Scientist: The target is a thioredoxin family protein from Microbacteriaceae, possibly one domain of it. Its sequence is: MKLLFFASSFCEPCIQTRAVLDQASTLVPALTIAELDAVSHEAEAERAGIRSTPTVIVLDQDDAEVFRAEGVPTLNQVLVALAKAV

Our starting antibody Fv, numbered sequentially along each chain, is: VH: QVQLVQSGAEVKKPGASVKVSCKASGYTFTDDSWNWVRQAPGQGLEWMGWIFANIDATNYAQKVQGRVTMTADTSTSTAYMDLRSLRSDDTAVYYCARDDFDVDRYATALMDVWGQGTTVTVSS VL: DIVMTQTPLSLSVTPGQPASISCKSSQSLELPNGPIDLYWYLQKPGQPPQLLIYELSNRASGVPDRFSGSGSGTDFTLKISRVEAEDVGIYYCMQSHNLLWTFGQGTKVEIK

Modelled complex:
Amino acid sequence: MKLLFFASSFCEPCIQTRAVLDQASTLVPALTIAELDAVSHEAEAERAGIRSTPTVIVLDQDDAEVFRAEGVPTLNQVLVALAKAV
Amino acid sequence: QVQLVQSGAEVKKPGASVKVSCKASGYTFTDDSWNWVRQAPGQGLEWMGWIFANIDATNYAQKVQGRVTMTADTSTSTAYMDLRSLRSDDTAVYYCARDDFDVDRYATALMDVWGQGTTVTVSS
Amino acid sequence: DIVMTQTPLSLSVTPGQPASISCKSSQSLELPNGPIDLYWYLQKPGQPPQLLIYELSNRASGVPDRFSGSGSGTDFTLKISRVEAEDVGIYYCMQSHNLLWTFGQGTKVEIK
Repeated sequence: MKLLFFASSFCEPCIQTRAVLDQASTLVPALTIAELDAVSHEAEAERAGIRSTPTVIVLDQDDAEVFRAEGVPTLNQVLVALAKAV
Repeated sequence: QVQLVQSGAEVKKPGASVKVSCKASGYTFTDDSWNWVRQAPGQGLEWMGWIFANIDATNYAQKVQGRVTMTADTSTSTAYMDLRSLRSDDTAVYYCARDDFDVDRYATALMDVWGQGTTVTVSS
Repeated sequence: DIVMTQTPLSLSVTPGQPASISCKSSQSLELPNGPIDLYWYLQKPGQPPQLLIYELSNRASGVPDRFSGSGSGTDFTLKISRVEAEDVGIYYCMQSHNLLWTFGQGTKVEIK
């Protein structure tokens, strides 16, 4: 299962979000996280419809979006989204 | 409608282990998550941990960390709680609980379906 | 660990009268972009617990509208607008704000 994390520089909520995602990685062995800087990856951010950072997107095995959080997600939201993506 | 049916009462000696089972009947369309909660005689509820079996994620309360293993068998819709090195203060009713909501809901800590409880008595 | 403290621990109510149960957390349960993960459970005599209120103020399916949850920060309240005989039991608040979920010590509600 895959998770996209769009972040930017000088973004305190992005630091909080990275901490949540680090916990999720520790708890979920098969989790793959791709952190994308929304400025450096402007084309990817535009195609994903990123309006703000942080934005967290959970993808299923077919790379279809099954969850999106704009702002800092809770660990429980991330865990539930990952479990439903399987 | 989902029901949770737990294994029968157990009497154990200190230092032994117990494995309580919890079988879901009915359809479960969600994250294959299970919670375990215990209640000592005349005492309140104590959360022991959860498992998300389909992502191999577990999290245990500190009081039981290192002594408990929670597992689930997706093919039989059955969860297990294995508690080792039993002490007299592990005497309690052990409940399994889980969320039975549809796939479009991301509520994070629902325990709205509960098993009937399994009494575990630890005595010499 | 977040300590959940309930008051009162015991409550004797005349049928038809209101009841109020306080639950206080040792730290704020507020999130910038999430719900308040505060829950209320009722354990009737001889039964497993049952969910009453989820995420602060939402009634679970089949819970009568005389039950309401409210609060913010560290202070939370369950109210029963008119207590009925079927409401007797022990009420627990519970938080799932972090990885280590905790219950309050319970409030026993009896009919006077």

Where does it sit?

Colleague: Mainly on the target's largely hydrophobic C-terminal helix, L75 to K84, reaching L27 on a neighbouring helix and the V66–F67 strand. All structures and outcomes here are model predictions, plausible but untested.

Scientist: Each step is compared with the running best. Quick sanity check on VH W50M/VL P35R, where W50 rests on target L79 and P35 grazes Q77: gain, loss, or wash?

Colleague: A large predicted loss. No reliable pose emerges, so contacts can't tell us which change is responsible.

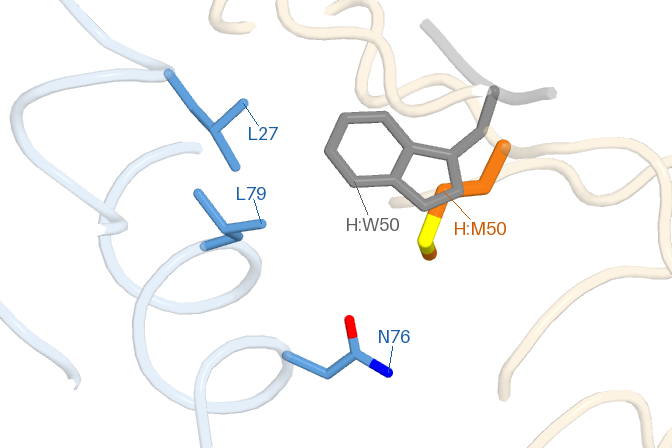
VH W50M by target L27, N76 and L79, with the old side chain gray, the new orange and target residues blue. In every panel, a dashed line is a polar contact in that particular model; only those that persist from model to model count as bonds in the text.

Scientist: Tighter or looser after VH W50L/VL S96G? Besides W50 on L79, that involves S96, whose backbone hydrogen-bonds to target N76.

Colleague: Neither, the model suggests. L50 has no stable contact, but glycine keeps the backbone bond, which needs no side chain. New hydrogen bonds from VL N33 may compensate for losing tryptophan.

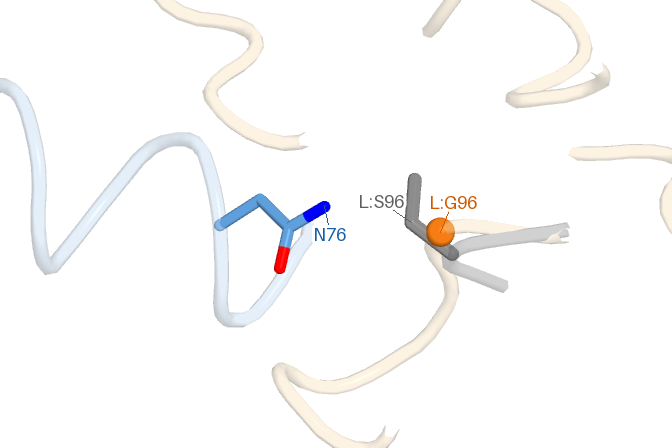
VL S96G beside target N76.

Scientist: I'm thinking about VH D56S/Y106F. D56 touches target P29, while Y106 lies against F67, V80, A81 and K84 and hydrogen-bonds to V66's backbone. Worth it?

Colleague: Not for binding; little change is expected. S56 only brushes L27 and P29. F106 loses the hydrogen bond but keeps the packing, so the ring probably matters more than the hydroxyl.

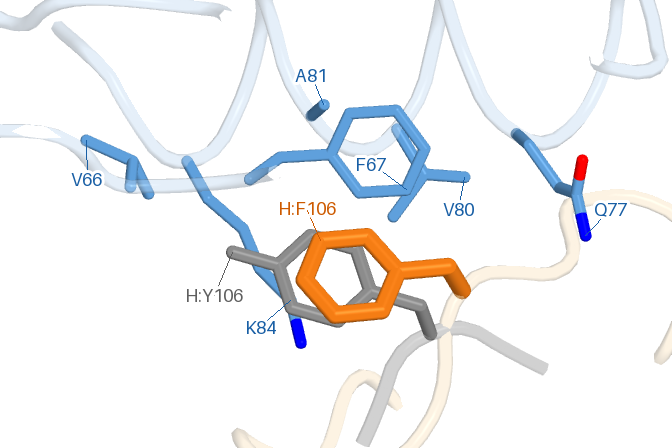
VH Y106F among target V66, F67, Q77, V80, A81 and K84.

Scientist: Should I prioritize VH I55F/Y106I? It replaces that same ring, plus I55, which nestles among target M1, V28, L82 and A83.

Colleague: No, predicted binding falls, and the pose is uncertain. Phenylalanine may crowd that hydrophobic pocket, or isoleucine may poorly replace a flat ring.

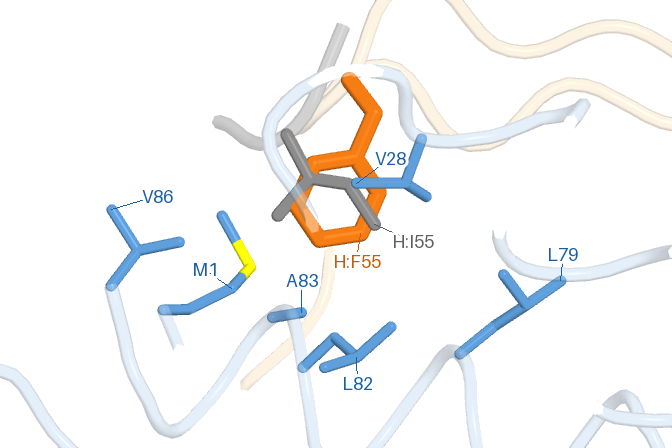
VH I55F among target M1, V28, L79, L82, A83 and V86.

Scientist: VH I55V/D56E changes the pocket residue and the P29 contact. Gain, loss, or wash?

Colleague: A predicted loss. V55 no longer reaches A83, E56 merely skims L27, and VH Y106 leaves K84. The shorter valine may underfill the pocket.

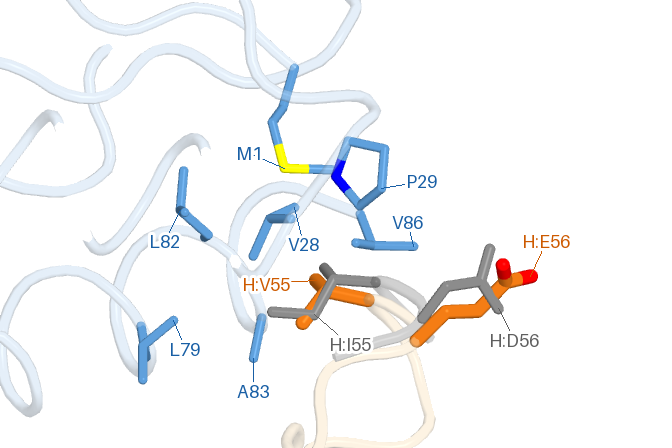
VH I55V/D56E near target M1, V28, P29, L79, L82, A83 and V86.

Scientist: Tighter or looser with VH A53P/D56R? A53 has no lasting contact, and D56 still touches P29.

Colleague: Tighter in the model, so this becomes the running best. The contacts don't explain it: P53 stays off the target, R56 grazes L27, and VH R105 loses its backbone bond to K84. Proline might stiffen CDR-H2, or the charge reversal might suit this acidic target.

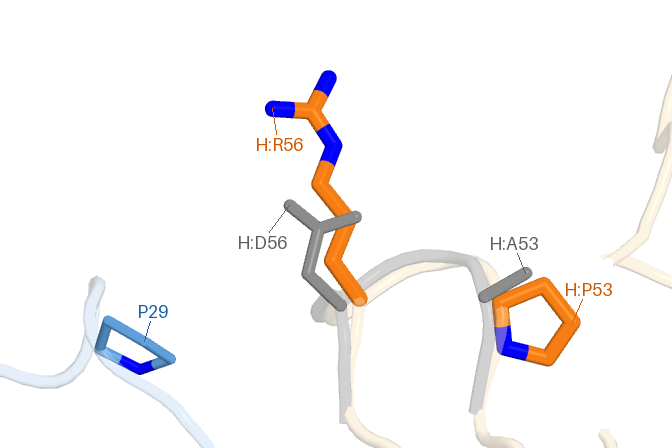
VH A53P/D56R near target P29.

Scientist: Is VH A107G/VL S96V worth making? A107 makes no regular contact, and S96 now just brushes N76.

Colleague: Probably not; binding is predicted to fall. V96 makes the backbone bond to N76, but VH Y106 loses its packing on F67 and K84. A flexible glycine next door could unsettle that ring.

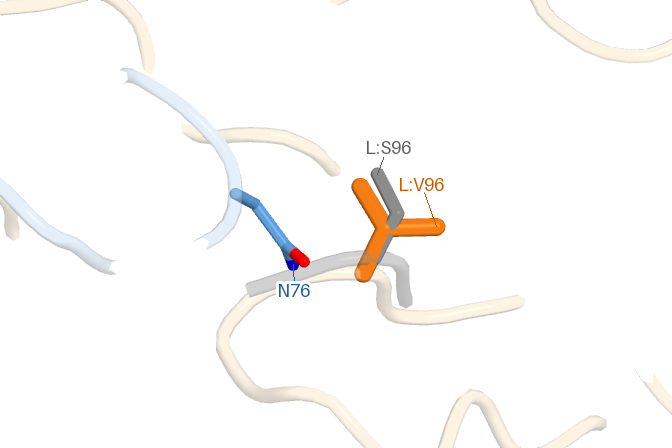
VL S96V beside target N76, with the old binder laid onto the new pose.

Scientist: Should I prioritize VH V103I/VL P32D? Those residues lightly touch target K84 and Q16, respectively.

Colleague: No particular reason; predicted binding is about level. Both replacements keep the same glancing contacts, probably too peripheral to matter.

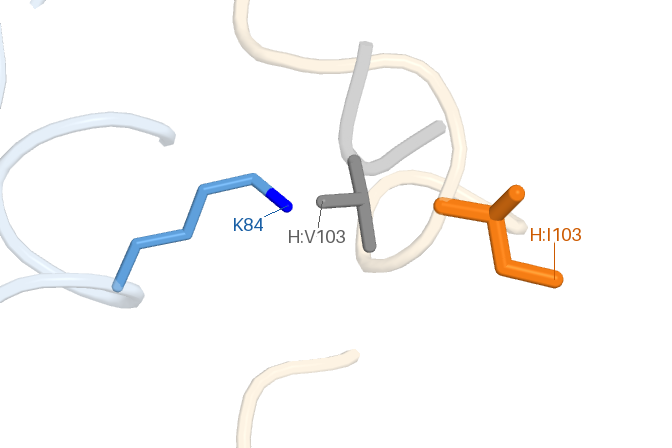
VH V103I beside target K84.

Scientist: Quick check on VH V103W/A109Q, with V103 at the edge of K84 and A109 off the target: gain, loss, or wash?

Colleague: A predicted wash. W103 only skims V66 and K84, and Q109 finds no partner. VH Y106 gains a bond to R68's backbone but loses K84 packing, perhaps an even trade.

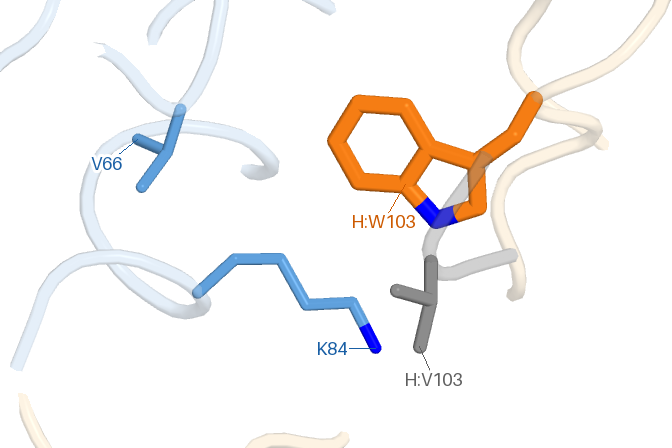
VH V103W near target V66 and K84, with the old binder laid onto the new pose.

Scientist: In VH N54R/F101Y, N54 touches target A83 and hydrogen-bonds to its backbone, while F101 now rests on V80. Tighter or looser?

Colleague: Tighter by prediction, and the new running best. R54 packs against both A83 and V86 and bonds to their backbones, while Y101 covers V80 and A83. Arginine's reach and hydrogen-bond donors plausibly suit the exposed oxygens at the helix end, though either change could be responsible.

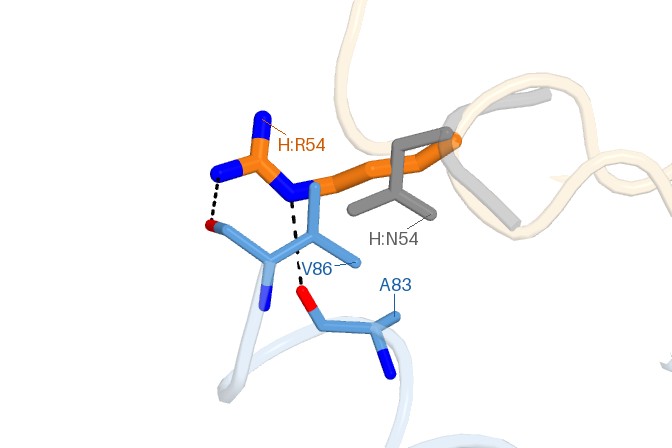
VH N54R beside target A83 and V86.

Scientist: What about VH V103Y/Y106H? V103 still grazes K84. Y106 now contacts F67, Q77, V80, A81 and K84, hydrogen-bonding to V66 and K84. Worth it?

Colleague: Probably not; weaker binding is expected. Y103 settles on K84, but H106 keeps only a faint touch on Q77, the pose moves, and VH R54 loses its packing. Histidine seems too small and polar for this patch.

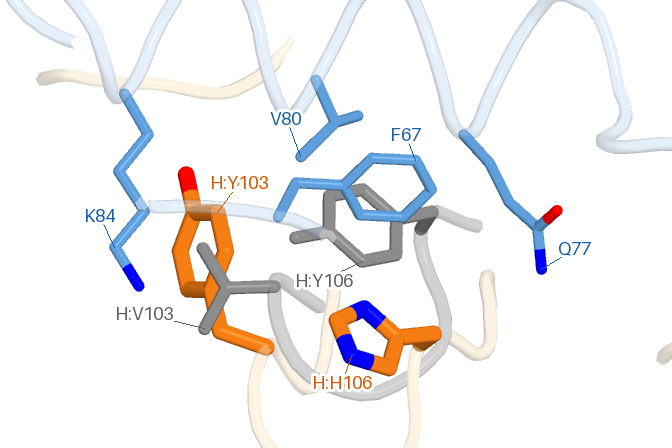
VH V103Y/Y106H near target F67, Q77, V80 and K84, with the old binder laid onto the new pose.

Scientist: Should I prioritize VH I55L/A57V? I55 fills its pocket, now including L79, and A57 sits against target L27.

Colleague: No, modelled binding drops. Both replacements keep their partners, yet the pose shifts and VH R54 lets go of A83. Altered branching or added bulk may displace the loop.

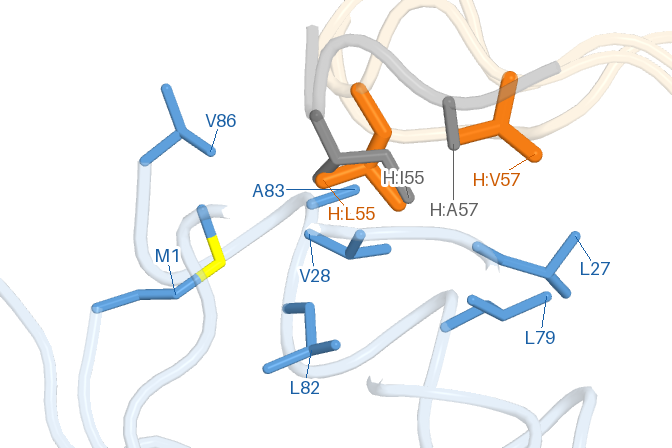
VH I55L/A57V among target M1, L27, V28, L79, L82, A83 and V86.

Scientist: And VH A57V/T58S, where A57 contacts L27 and T58 only brushes it? Gain, loss, or wash?

Colleague: A large predicted loss. V57 still meets L27, but S58 doesn't, the binder shifts, and VH W50 and N59 both lose L27. Both steps with A57V move the pose, suggesting little room there, although neither isolates it.

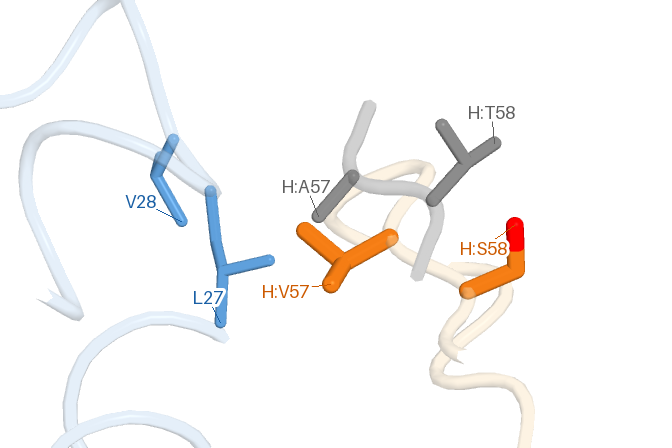
VH A57V/T58S beside target L27 and V28.

Scientist: Tighter or looser after VH R54L/D102E? R54 holds A83 and V86, and D102 grazes V80.

Colleague: Looser, the model predicts. L54 keeps the packing, but its side chain cannot hydrogen-bond, and E102 drifts off the target. That supports a role for arginine's polar tip.

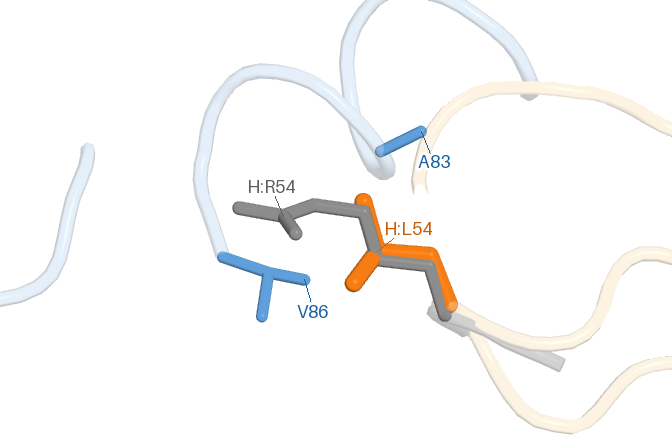
VH R54L beside target A83 and V86.

Scientist: I'm considering VL P32E/I36T. Neither residue has a consistent target contact now. Worth it?

Colleague: Probably, yes. A gain is predicted, making this the running best. E32 just reaches target V72 and T36 has no stable contact, but backbone hydrogen bonds appear from VH V103 to K84 and VL S96 to N76. The effect may be indirect, through the shape of CDR-L1.

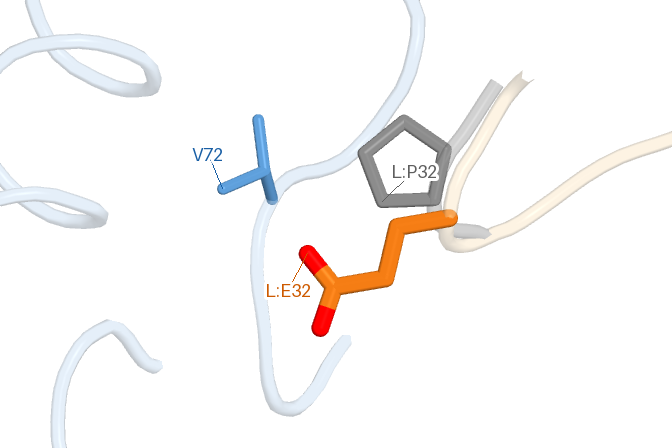
VL P32E beside target V72.

Scientist: Which design is best overall?

Colleague: That one, carrying VH A53P/N54R/D56R/F101Y and VL P32E/I36T. It has a confidently modelled interface and is predicted to bind far better than the start. Its sequence is: VH: QVQLVQSGAEVKKPGASVKVSCKASGYTFTDDSWNWVRQAPGQGLEWMGWIFPRIRATNYAQKVQGRVTMTADTSTSTAYMDLRSLRSDDTAVYYCARDDYDVDRYATALMDVWGQGTTVTVSS VL: DIVMTQTPLSLSVTPGQPASISCKSSQSLELENGPTDLYWYLQKPGQPPQLLIYELSNRASGVPDRFSGSGSGTDFTLKISRVEAEDVGIYYCMQSHNLLWTFGQGTKVEIK

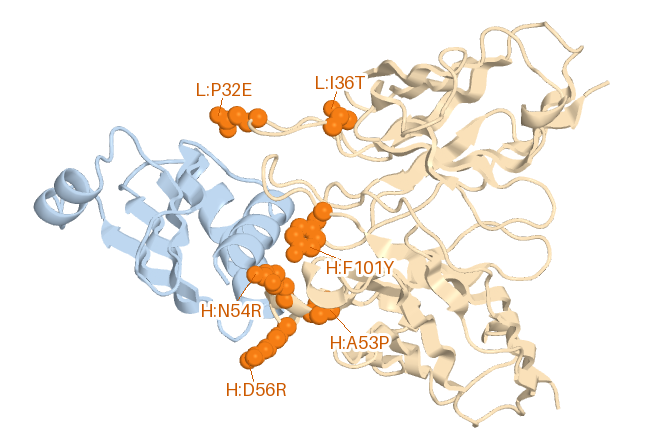
The final complex, target pale blue and binder pale orange, with side chains that differ from the start as orange spheres.

Scientist: So what does this target want from a binder?

Colleague: The predictions favor hydrophobic cover along its C-terminal helix, edged by backbone hydrogen bonds. In VH, that means isoleucine at 55 for the pocket around M1, V28 and L82, and tyrosine or phenylalanine at 106 against F67, V80, A81 and K84. Aromatics at 50, 52 and 101 cover L79, V80 and A83, though 50 can tolerate leucine. They also favor a long donor such as arginine at 54 for the helix end, and small alanine at 57 against L27. In VL, N33 and S96 supply hydrogen bonds to target V72, Q77 and N76.

They argue against reshaping VH 55, enlarging 57, putting isoleucine or histidine at 106, or making 54 nonpolar, and extra bulk at 103 shows no benefit. Since the changes came in pairs, each single-position preference remains an inference.